# Antibody Fv design against a DUF4258 domain-containing protein

The target was a DUF4258 domain-containing protein from Pseudomonadota.

Target sequence: MDYRLTPHAAARIAERAIPADWLDATLQEPGQLVELANPRCEYRRVFVRGGRRLLLRVVCEGDLVITALLTSKLAKYGVPES

Starting Fv, with the heavy (H:) and light (L:) chains each numbered sequentially: VH: QVQLVQSGAEVKKPGESVKVSCKASGYTFIDYEIHWVRQAPGQGLEWMGWILPEIDETQYNEKFKGRVTITADKSTSTAYMELSSLRSEDTAVYYCARGNDALDYWGQGTTVTVSS VL: DIQMTQSPSSLSASVGDRVTITCKASQNINGDLAWYQQKPGKAPKLLISSANRLHSGVPSRFSGSGSGTDFTLTISSLQPEDFATYFCQQDYKIPYTFGQGTKVEIK

Predicted complex (target, then binder):
């Protein structure tokens, strides 16, 4: 999908070293889509970096990316350990 | 230098509510969870819940979910924990702590005494 | 809920001794375990995250090991300032839970 970043999201993506292709992949083909309080949604996808599994969480309102978060705590967010 | 400073001690009666504040400094407040953990006199530690201020995401210990509310004010870099319908067994020291992985920095604690 | 059981509940040791504290989870928590030190009247202080990652500023005499359900905190050479109560905590799954604590007395 086409999307826009808030200034906040752009800053967080830079600070967290989130690759642009990870962001694109998560929004185009999420492993999980979680509906939050309307109109907010969260797109989730697992990636591997340095042999470590990481969950990318992209929080959106429509086509506007509010923030993106990266975590190794997959079970915390209901992602199967495999 | 990361610092969490909590509000002062409180004395309450059963059935009342208490709201403890936790002012954060020395880091970007919205980037880290704030957890609340309590410790009854002579007892261990009990996790109550957390908030991620960036997106107002919360999770609660189900034991307290009906009575605890955790909030954050991004403009003042302050988190709050409110516990309602207080009982004598709620007498404890209440800590806030910063977390993302583990609880790496803790507030000084707030003593809440619930006495009849 | 995941129960965390520490052993022993208390111990006495001399300065220079090697001290080992164990923590057992009631189910697999992978490596999602932290160790904290608490001195009387003070807030807990993080020692170890992720079972074996030494927190910044913590002396290297502290180490953690284990995975799955069985975890160990080791103090290689006990110092006078290590008199405290030690807690483990799982941060794998809510509610996050602590062990009951291990009081270390220096004699």
């Amino acid at each position: 999908m086409d999307y826009r970043l808030t200034p906040h999201a752009a800053a967080r993506i830079a600070e967290r070293a989130i690759p642009a292709d990870w962001l694109d992949a998560t929004l185009q083909e999420p492993g999980q889509l979680v509906e939050l309080a309307n109109p907010r949604c969260e797109y989730r996808r697992v990636f591997v970096r340095g042999g470590r599994r990481l969950l990318l969480r992209v929080v959106c309102e429509g086509d506007l990316v509010i923030t993106a978060l990266l975590t190794s705590k997959l079970a915390k967010y209901g992602v199967p350990e495999s | 230098q990361v610092q969490l400073v909590q509000s002062g001690a409180e004395v309450k009666k059963p059935g009342e509510s208490v709201k403890v504040s936790c002012k954060a400094s020395g880091y970007t407040f919205i980037d880290y969870e704030i957890h609340w953990v309590r410790q009854a006199p002579g007892q261990g530690l009990e996790w109550m819940g957390w908030i991620l201020p960036e997106i107002d995401e919360t999770q609660y210990n189900e034991k307290f979910k009906g009575r605890v509310t955790i909030t954050a004010d991004k403009s003042t870099s302050t988190a709050y924990m409110e516990l309602s319908s207080l009982r004598s067994e709620d007498t404890a020291v209440y800590y806030c702590a910063r977390g993302n992985d583990a609880l790496d920095y803790w507030g000084q604690g707030t003593t809440v005494t619930v006495s009849s | 809920d995941i129960q965390m059981t520490q052993s022993p509940s208390s111990l006495s040791a001399s300065v220079g001794d090697r001290v080992t504290i164990t923590c057992k989870a009631s189910q697999n928590i992978n490596g999602d375990l932290a160790w904290y030190q608490q001195k009387p009247g003070k807030a807990p202080k993080l020692l170890i995250s992720s079972a074996n990652r030494l927190h910044s500023g913590v002396p290297s005499r502290f180490s953690g090991s284990g995975s799955g359900t069985d975890f160990t905190l080791t103090i290689s050479s006990l110092q006078p300032e290590d008199f405290a109560t030690y807690f483990c905590q799982q941060d794998y799954k809510i509610p996050y839970t602590f062990g009951q604590g291990t009081k270390v007395e220096i004699k």

All structures and binding changes described here were computed predictions, and none was measured in the lab.

## Candidate 1: H:E54Y

H:E54Y, in CDR-H2, was predicted to impair binding severely relative to the starting design. The glutamate had formed a salt bridge with target R16, and it both hydrogen-bonded to and packed against target H8 and T67. With tyrosine there, the complex could not be modelled reliably, so no new contacts could be assigned. A tyrosine can hydrogen-bond, but it is neutral and much bulkier, and the site probably depended on a carboxylate that fitted among these polar and basic groups. The starting design remained the incumbent.

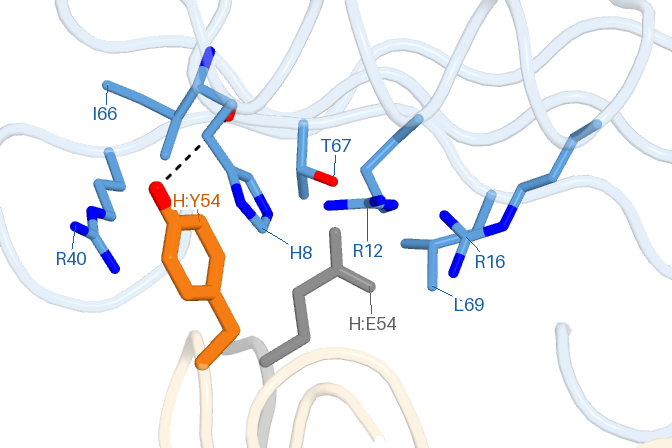
H:E54Y with target H8, R12, R16 and T67 among the residues drawn, showing the old side chain in gray, the new one in orange and the target's residues in blue. Only one of the repeated predictions is pictured each time, with dashes for its possible hydrogen bonds; the description keeps to bonds found in a majority of the models.

## Candidate 2: H:I30T

With H:I30T in CDR-H1, predicted affinity increased. The isoleucine had only grazed H8 and R12 on the target's helical surface, whereas threonine made a hydrogen bond to R12. Both side chains are β-branched, but threonine is smaller and has a hydroxyl, which probably made it a more suitable neighbor for an arginine. Elsewhere, L:D32 gained a salt bridge with target K73, so the benefit may not have been purely local. This candidate became the incumbent.

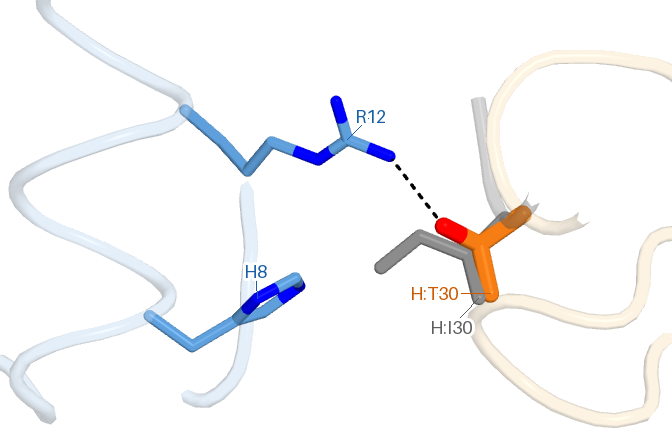
H:I30T beside target H8 and R12.

## Candidate 3: H:D31Q

The candidate carrying H:D31Q, at the next position in CDR-H1, was a poorer predicted binder than the incumbent. The aspartate had formed a salt bridge with target R12, while the glutamine hydrogen-bonded to target E15 instead. The hydrogen bond from H:T30 to R12 and a salt bridge from H:E54 to R12 were also lost. This suggested that the negative charge at position 31 helped hold the arginine where several binder residues could reach it, and that a neutral contact with E15 was insufficient compensation. H:D31 was kept.

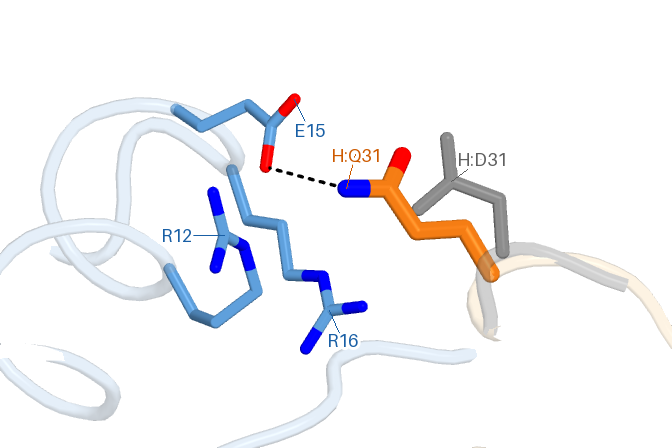
H:D31Q with target R12, E15 and R16.

## Candidate 4: H:D101E

H:D101E, in CDR-H3, left predicted binding essentially unchanged. In the incumbent's model the aspartate packed against K73, in a loop of the target, and the glutamate did the same. The edit lengthened the side chain by a methylene while preserving its charge, a difference that a flexible lysine could plausibly absorb. With no clear advantage, it was not carried forward.

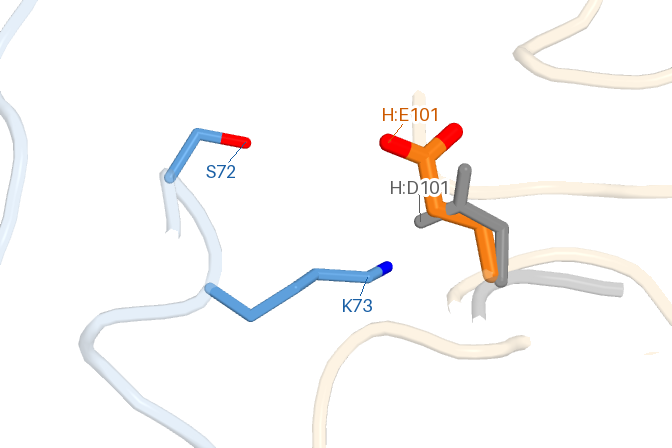
H:D101E next to target S72 and K73.

## Candidate 5: H:I55W

Placing tryptophan in CDR-H2 with H:I55W was predicted to destabilize the complex greatly. The isoleucine had lain in light contact with R40, R57, V59, T67 and L69, all on the target's strands. The variant gave no dependable binding pose. A likely explanation was that the space over these strands accommodated a compact aliphatic side chain but not a large, rigid indole, even though both are hydrophobic. The incumbent retained H:I55.

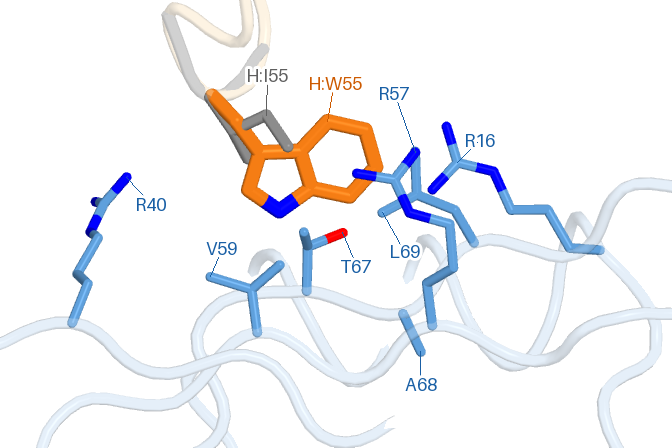
H:I55W laid onto the earlier design's pose, with target R40, R57, V59, T67 and L69 among the residues drawn.

## Candidate 6: L:Y96W

The predicted effect of L:Y96W, in CDR-L3, was positive. Tyrosine had only just reached target K76, but tryptophan packed against it. L:Y92 also gained a backbone-to-backbone hydrogen bond with K76. A lysine offers a long aliphatic stem as well as a charged tip, and the broader ring probably covered it more fully, complementing H:W50, which had packed on the same lysine from the start. The new backbone bond suggested that the loop also sat more snugly against the target. The edit was adopted into the incumbent.

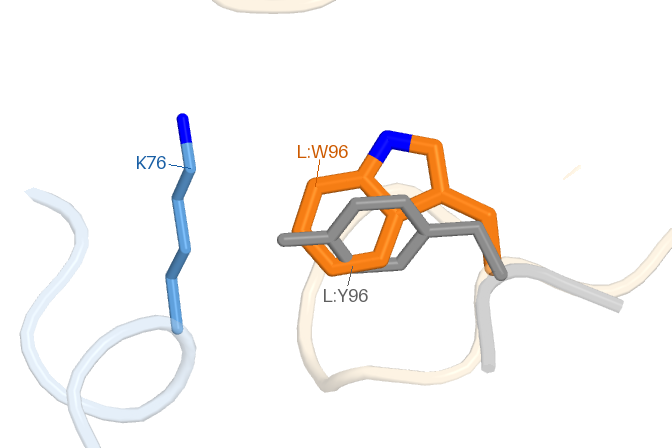
L:Y96W and target K76.

## Candidate 7: H:D101Q

Predicted affinity decreased sharply with H:D101Q in CDR-H3. In the incumbent, which now carried L:W96, the aspartate formed a salt bridge with target K73. Glutamine made only a hydrogen bond involving the backbone to that residue. The similarly sized glutamate had been tolerated here in the earlier background, so the loss of charge was a more likely cause than the added length. H:D101 stayed in place.

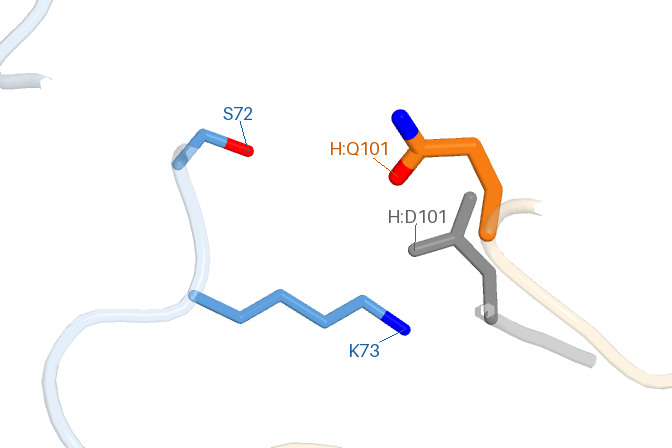
H:D101Q next to target S72 and K73.

## Candidate 8: H:E57Q

H:E57Q, in CDR-H2, had a negative predicted effect. The glutamate had formed a salt bridge with target R57 while lying close to the like charge of target E42. Glutamine removed that potential repulsion but reduced the salt bridge to a neutral hydrogen bond with R57. Away from the edit, H:D101 and L:D32 gained packing against target K73. On balance, the attraction to R57 appeared to be worth more than the relief from E42, and the edit was dropped.

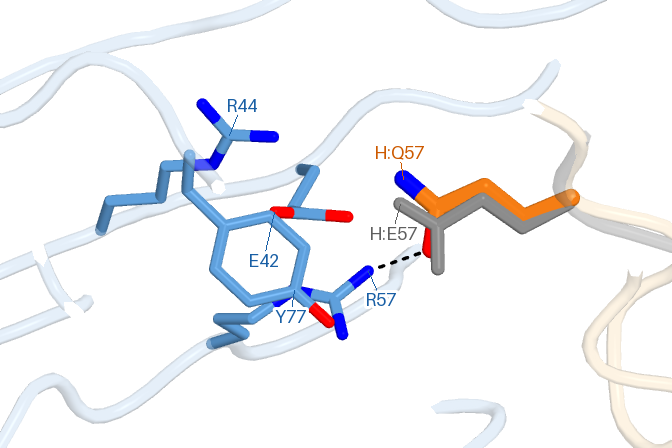
H:E57Q with target E42, R44, R57 and Y77.

## Candidate 9: L:G31D

L:G31D, in CDR-L1, was predicted neither to improve nor to impair binding appreciably. Neither the glycine nor the aspartate made a consistent contact with the target, although H:D101 gained packing against target K73 elsewhere. Acidic side chains had mattered at other positions, but this one apparently had no partner within reach. The incumbent was unchanged.

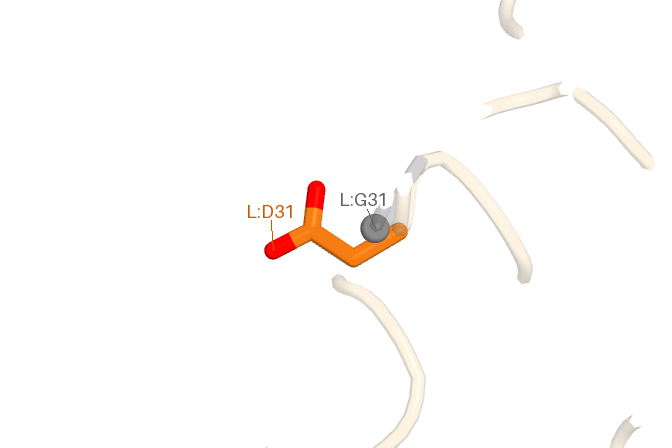
L:G31D, with no target residue close enough to be drawn.

## Candidate 10: H:E57F

H:E57F made the Fv a much poorer predicted binder. The edit removed the CDR-H2 glutamate that paired with target R57 near target E42, and no trustworthy pose emerged for the variant. Glutamine at this position had lost the charge but could still hydrogen-bond to the arginine, whereas phenylalanine offered neither and added a bulky ring. The order of glutamate, then glutamine, then phenylalanine was consistent with a site that favored a polar and preferably acidic partner for R57. H:E57 was retained.

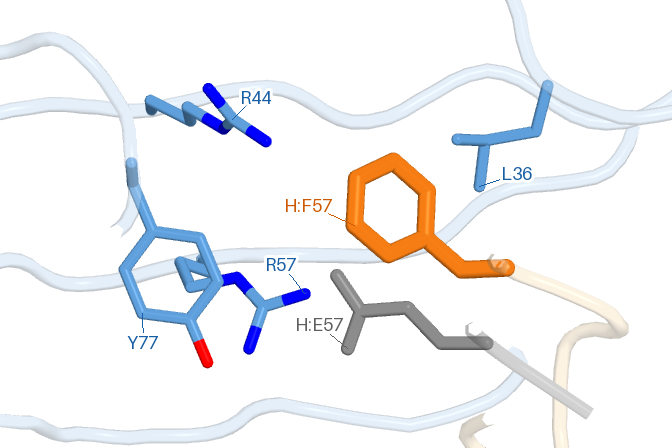
H:E57F with target L36, R44, R57 and Y77.

## Candidate 11: H:I55D

For H:I55D in CDR-H2, the predicted effect was strongly negative. The isoleucine's light contacts with target R40, R57, V59, T67 and L69 gave way to a complex that could not be placed with confidence. Although arginines bordered the site, the aspartate would also have faced the nonpolar V59 and L69, where shedding its bound water would be costly. Together with the tryptophan result, this suggested that the position needed both nonpolar character and moderate size. The incumbent kept its isoleucine.

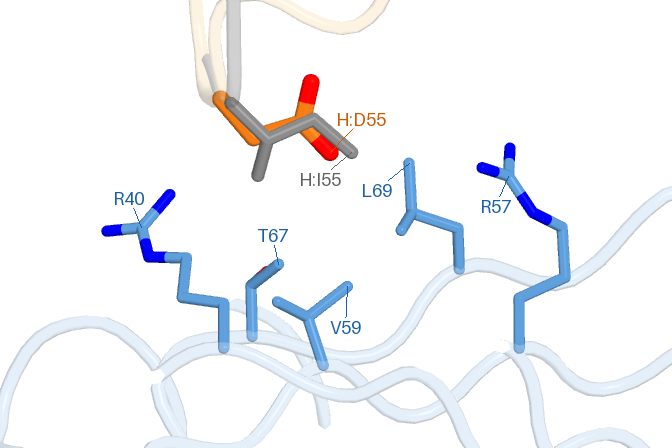
H:I55D laid onto the earlier design's pose, with target R40, R57, V59, T67 and L69.

## Candidate 12: H:L52N

Predicted affinity stayed about level after H:L52N, another CDR-H2 edit. Leucine had brushed target L69, and asparagine did likewise. Elsewhere, H:T30 gained a backbone hydrogen bond to target R12. Position 52 accepted a polar side chain of similar size, so its marginal contact probably contributed little, unlike the contacts of H:I55. The edit was not kept.

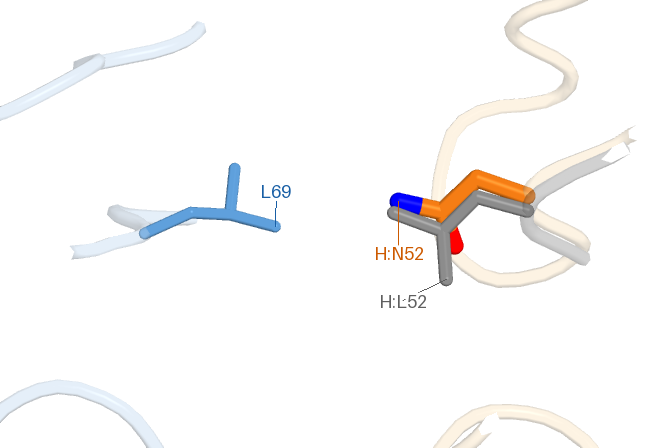
H:L52N near target L69.

## Candidate 13: L:I94N

L:I94N, in CDR-L3, was predicted to stabilize the complex. The isoleucine had made glancing contact with target K76, and the asparagine had no persistent target contact at all. The new interaction appeared on the other chain, where H:Q59 hydrogen-bonded to the backbone of K76. The asparagine's own contacts did not explain the result, though replacing the branched hydrophobic group may have let H:Q59 approach the target more closely. This candidate replaced the incumbent.

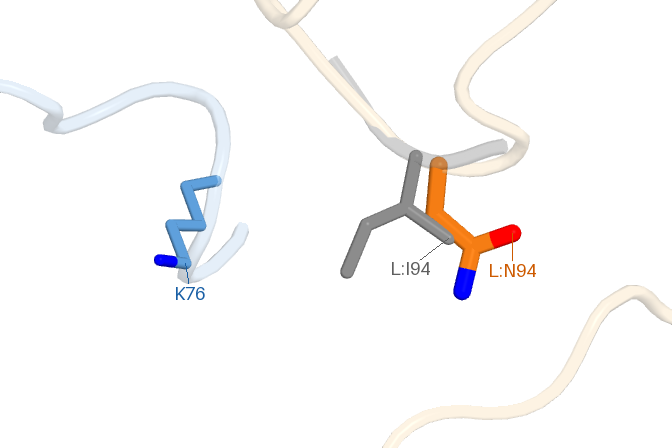
L:I94N and target K76.

## Candidate 14: L:H55Q

The predicted effect of L:H55Q, in CDR-L2, was neutral. Neither histidine nor glutamine engaged the target in any sustained way. Exchanging one polar side chain for another outside the contact surface probably left the interface undisturbed, and the incumbent stood.

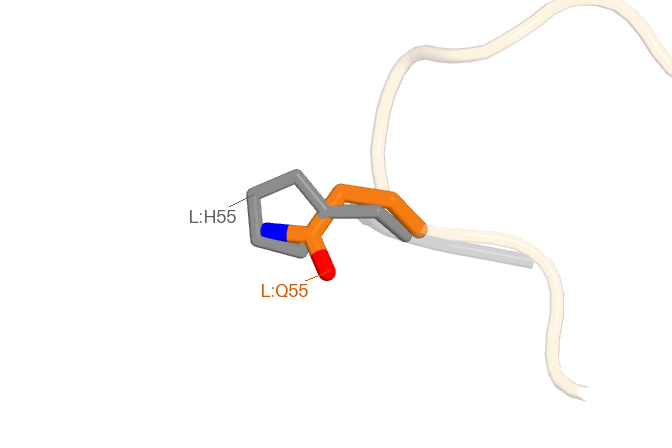
L:H55Q, with no target residue close enough to be drawn.

## Candidate 15: L:G31D

L:G31D was tried again, this time on the incumbent containing L:N94, and made no real difference to predicted binding. As before, this CDR-L1 position had no steady contact with the target as either glycine or aspartate. The agreement between the two backgrounds supported the view that added charge did little without a nearby partner. L:G31 was kept.

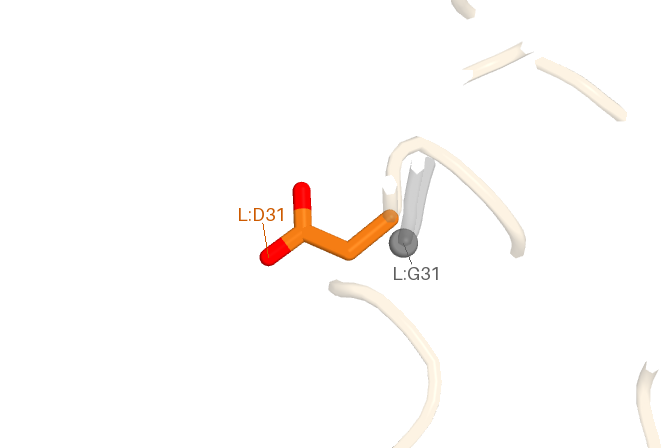
L:G31D in the L:N94 background, with no target residue near enough to be drawn.

## The resulting design

The best design overall was candidate 13, which combined H:I30T, L:Y96W and L:I94N. It was a far better predicted binder than the starting Fv, and its interface was modelled with confidence.

Final sequence: VH: QVQLVQSGAEVKKPGESVKVSCKASGYTFTDYEIHWVRQAPGQGLEWMGWILPEIDETQYNEKFKGRVTITADKSTSTAYMELSSLRSEDTAVYYCARGNDALDYWGQGTTVTVSS VL: DIQMTQSPSSLSASVGDRVTITCKASQNINGDLAWYQQKPGKAPKLLISSANRLHSGVPSRFSGSGSGTDFTLTISSLQPEDFATYFCQQDYKNPWTFGQGTKVEIK

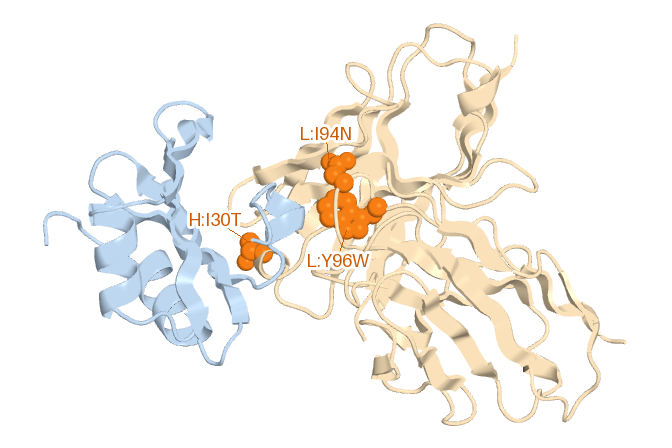
The whole final complex, with the target in pale blue, the binder in pale orange and the side chains that differ from the start as orange spheres.

## What this target wants from a binder

The predictions favored acidic side chains placed directly against the target's basic residues. At the helix bearing target H8, R12 and R16, that meant H:D31 pairing with R12, and H:E54 pairing with R12 and R16 while contacting H8 and the strand residue T67. The small, polar H:T30 added a hydrogen bond to R12. Target R57 was best served by H:E57, despite the nearby target E42. Target K73 was met by H:D101, where glutamate was also tolerated, along with L:D32 and L:D91.

Around target K76, the models favored aromatic packing supported by polar contacts. H:W50 and L:W96 packed on the lysine, H:E33 paired with its charge, and H:Q59, H:N100 and L:Y92 made hydrogen bonds involving the backbone. L:Y92 also packed on target A75 and E81, and L:K93 on A75. Of these binder positions only L:96 was varied, so the roles of the others rested on the modelled structure alone. Nearby, asparagine was preferred to isoleucine at L:94, probably for an indirect reason. Over target V59 and L69, the predictions favored a medium-sized aliphatic residue such as H:I55, however light its contacts looked.

The predictions argued against neutralizing H:D31, H:E57 or H:D101, against the aromatic replacements tried at H:54, H:55 and H:57, and against an acidic residue at H:55. The edits at H:52, L:31 and L:55, which had little or no contact with the target, brought no clear predicted benefit.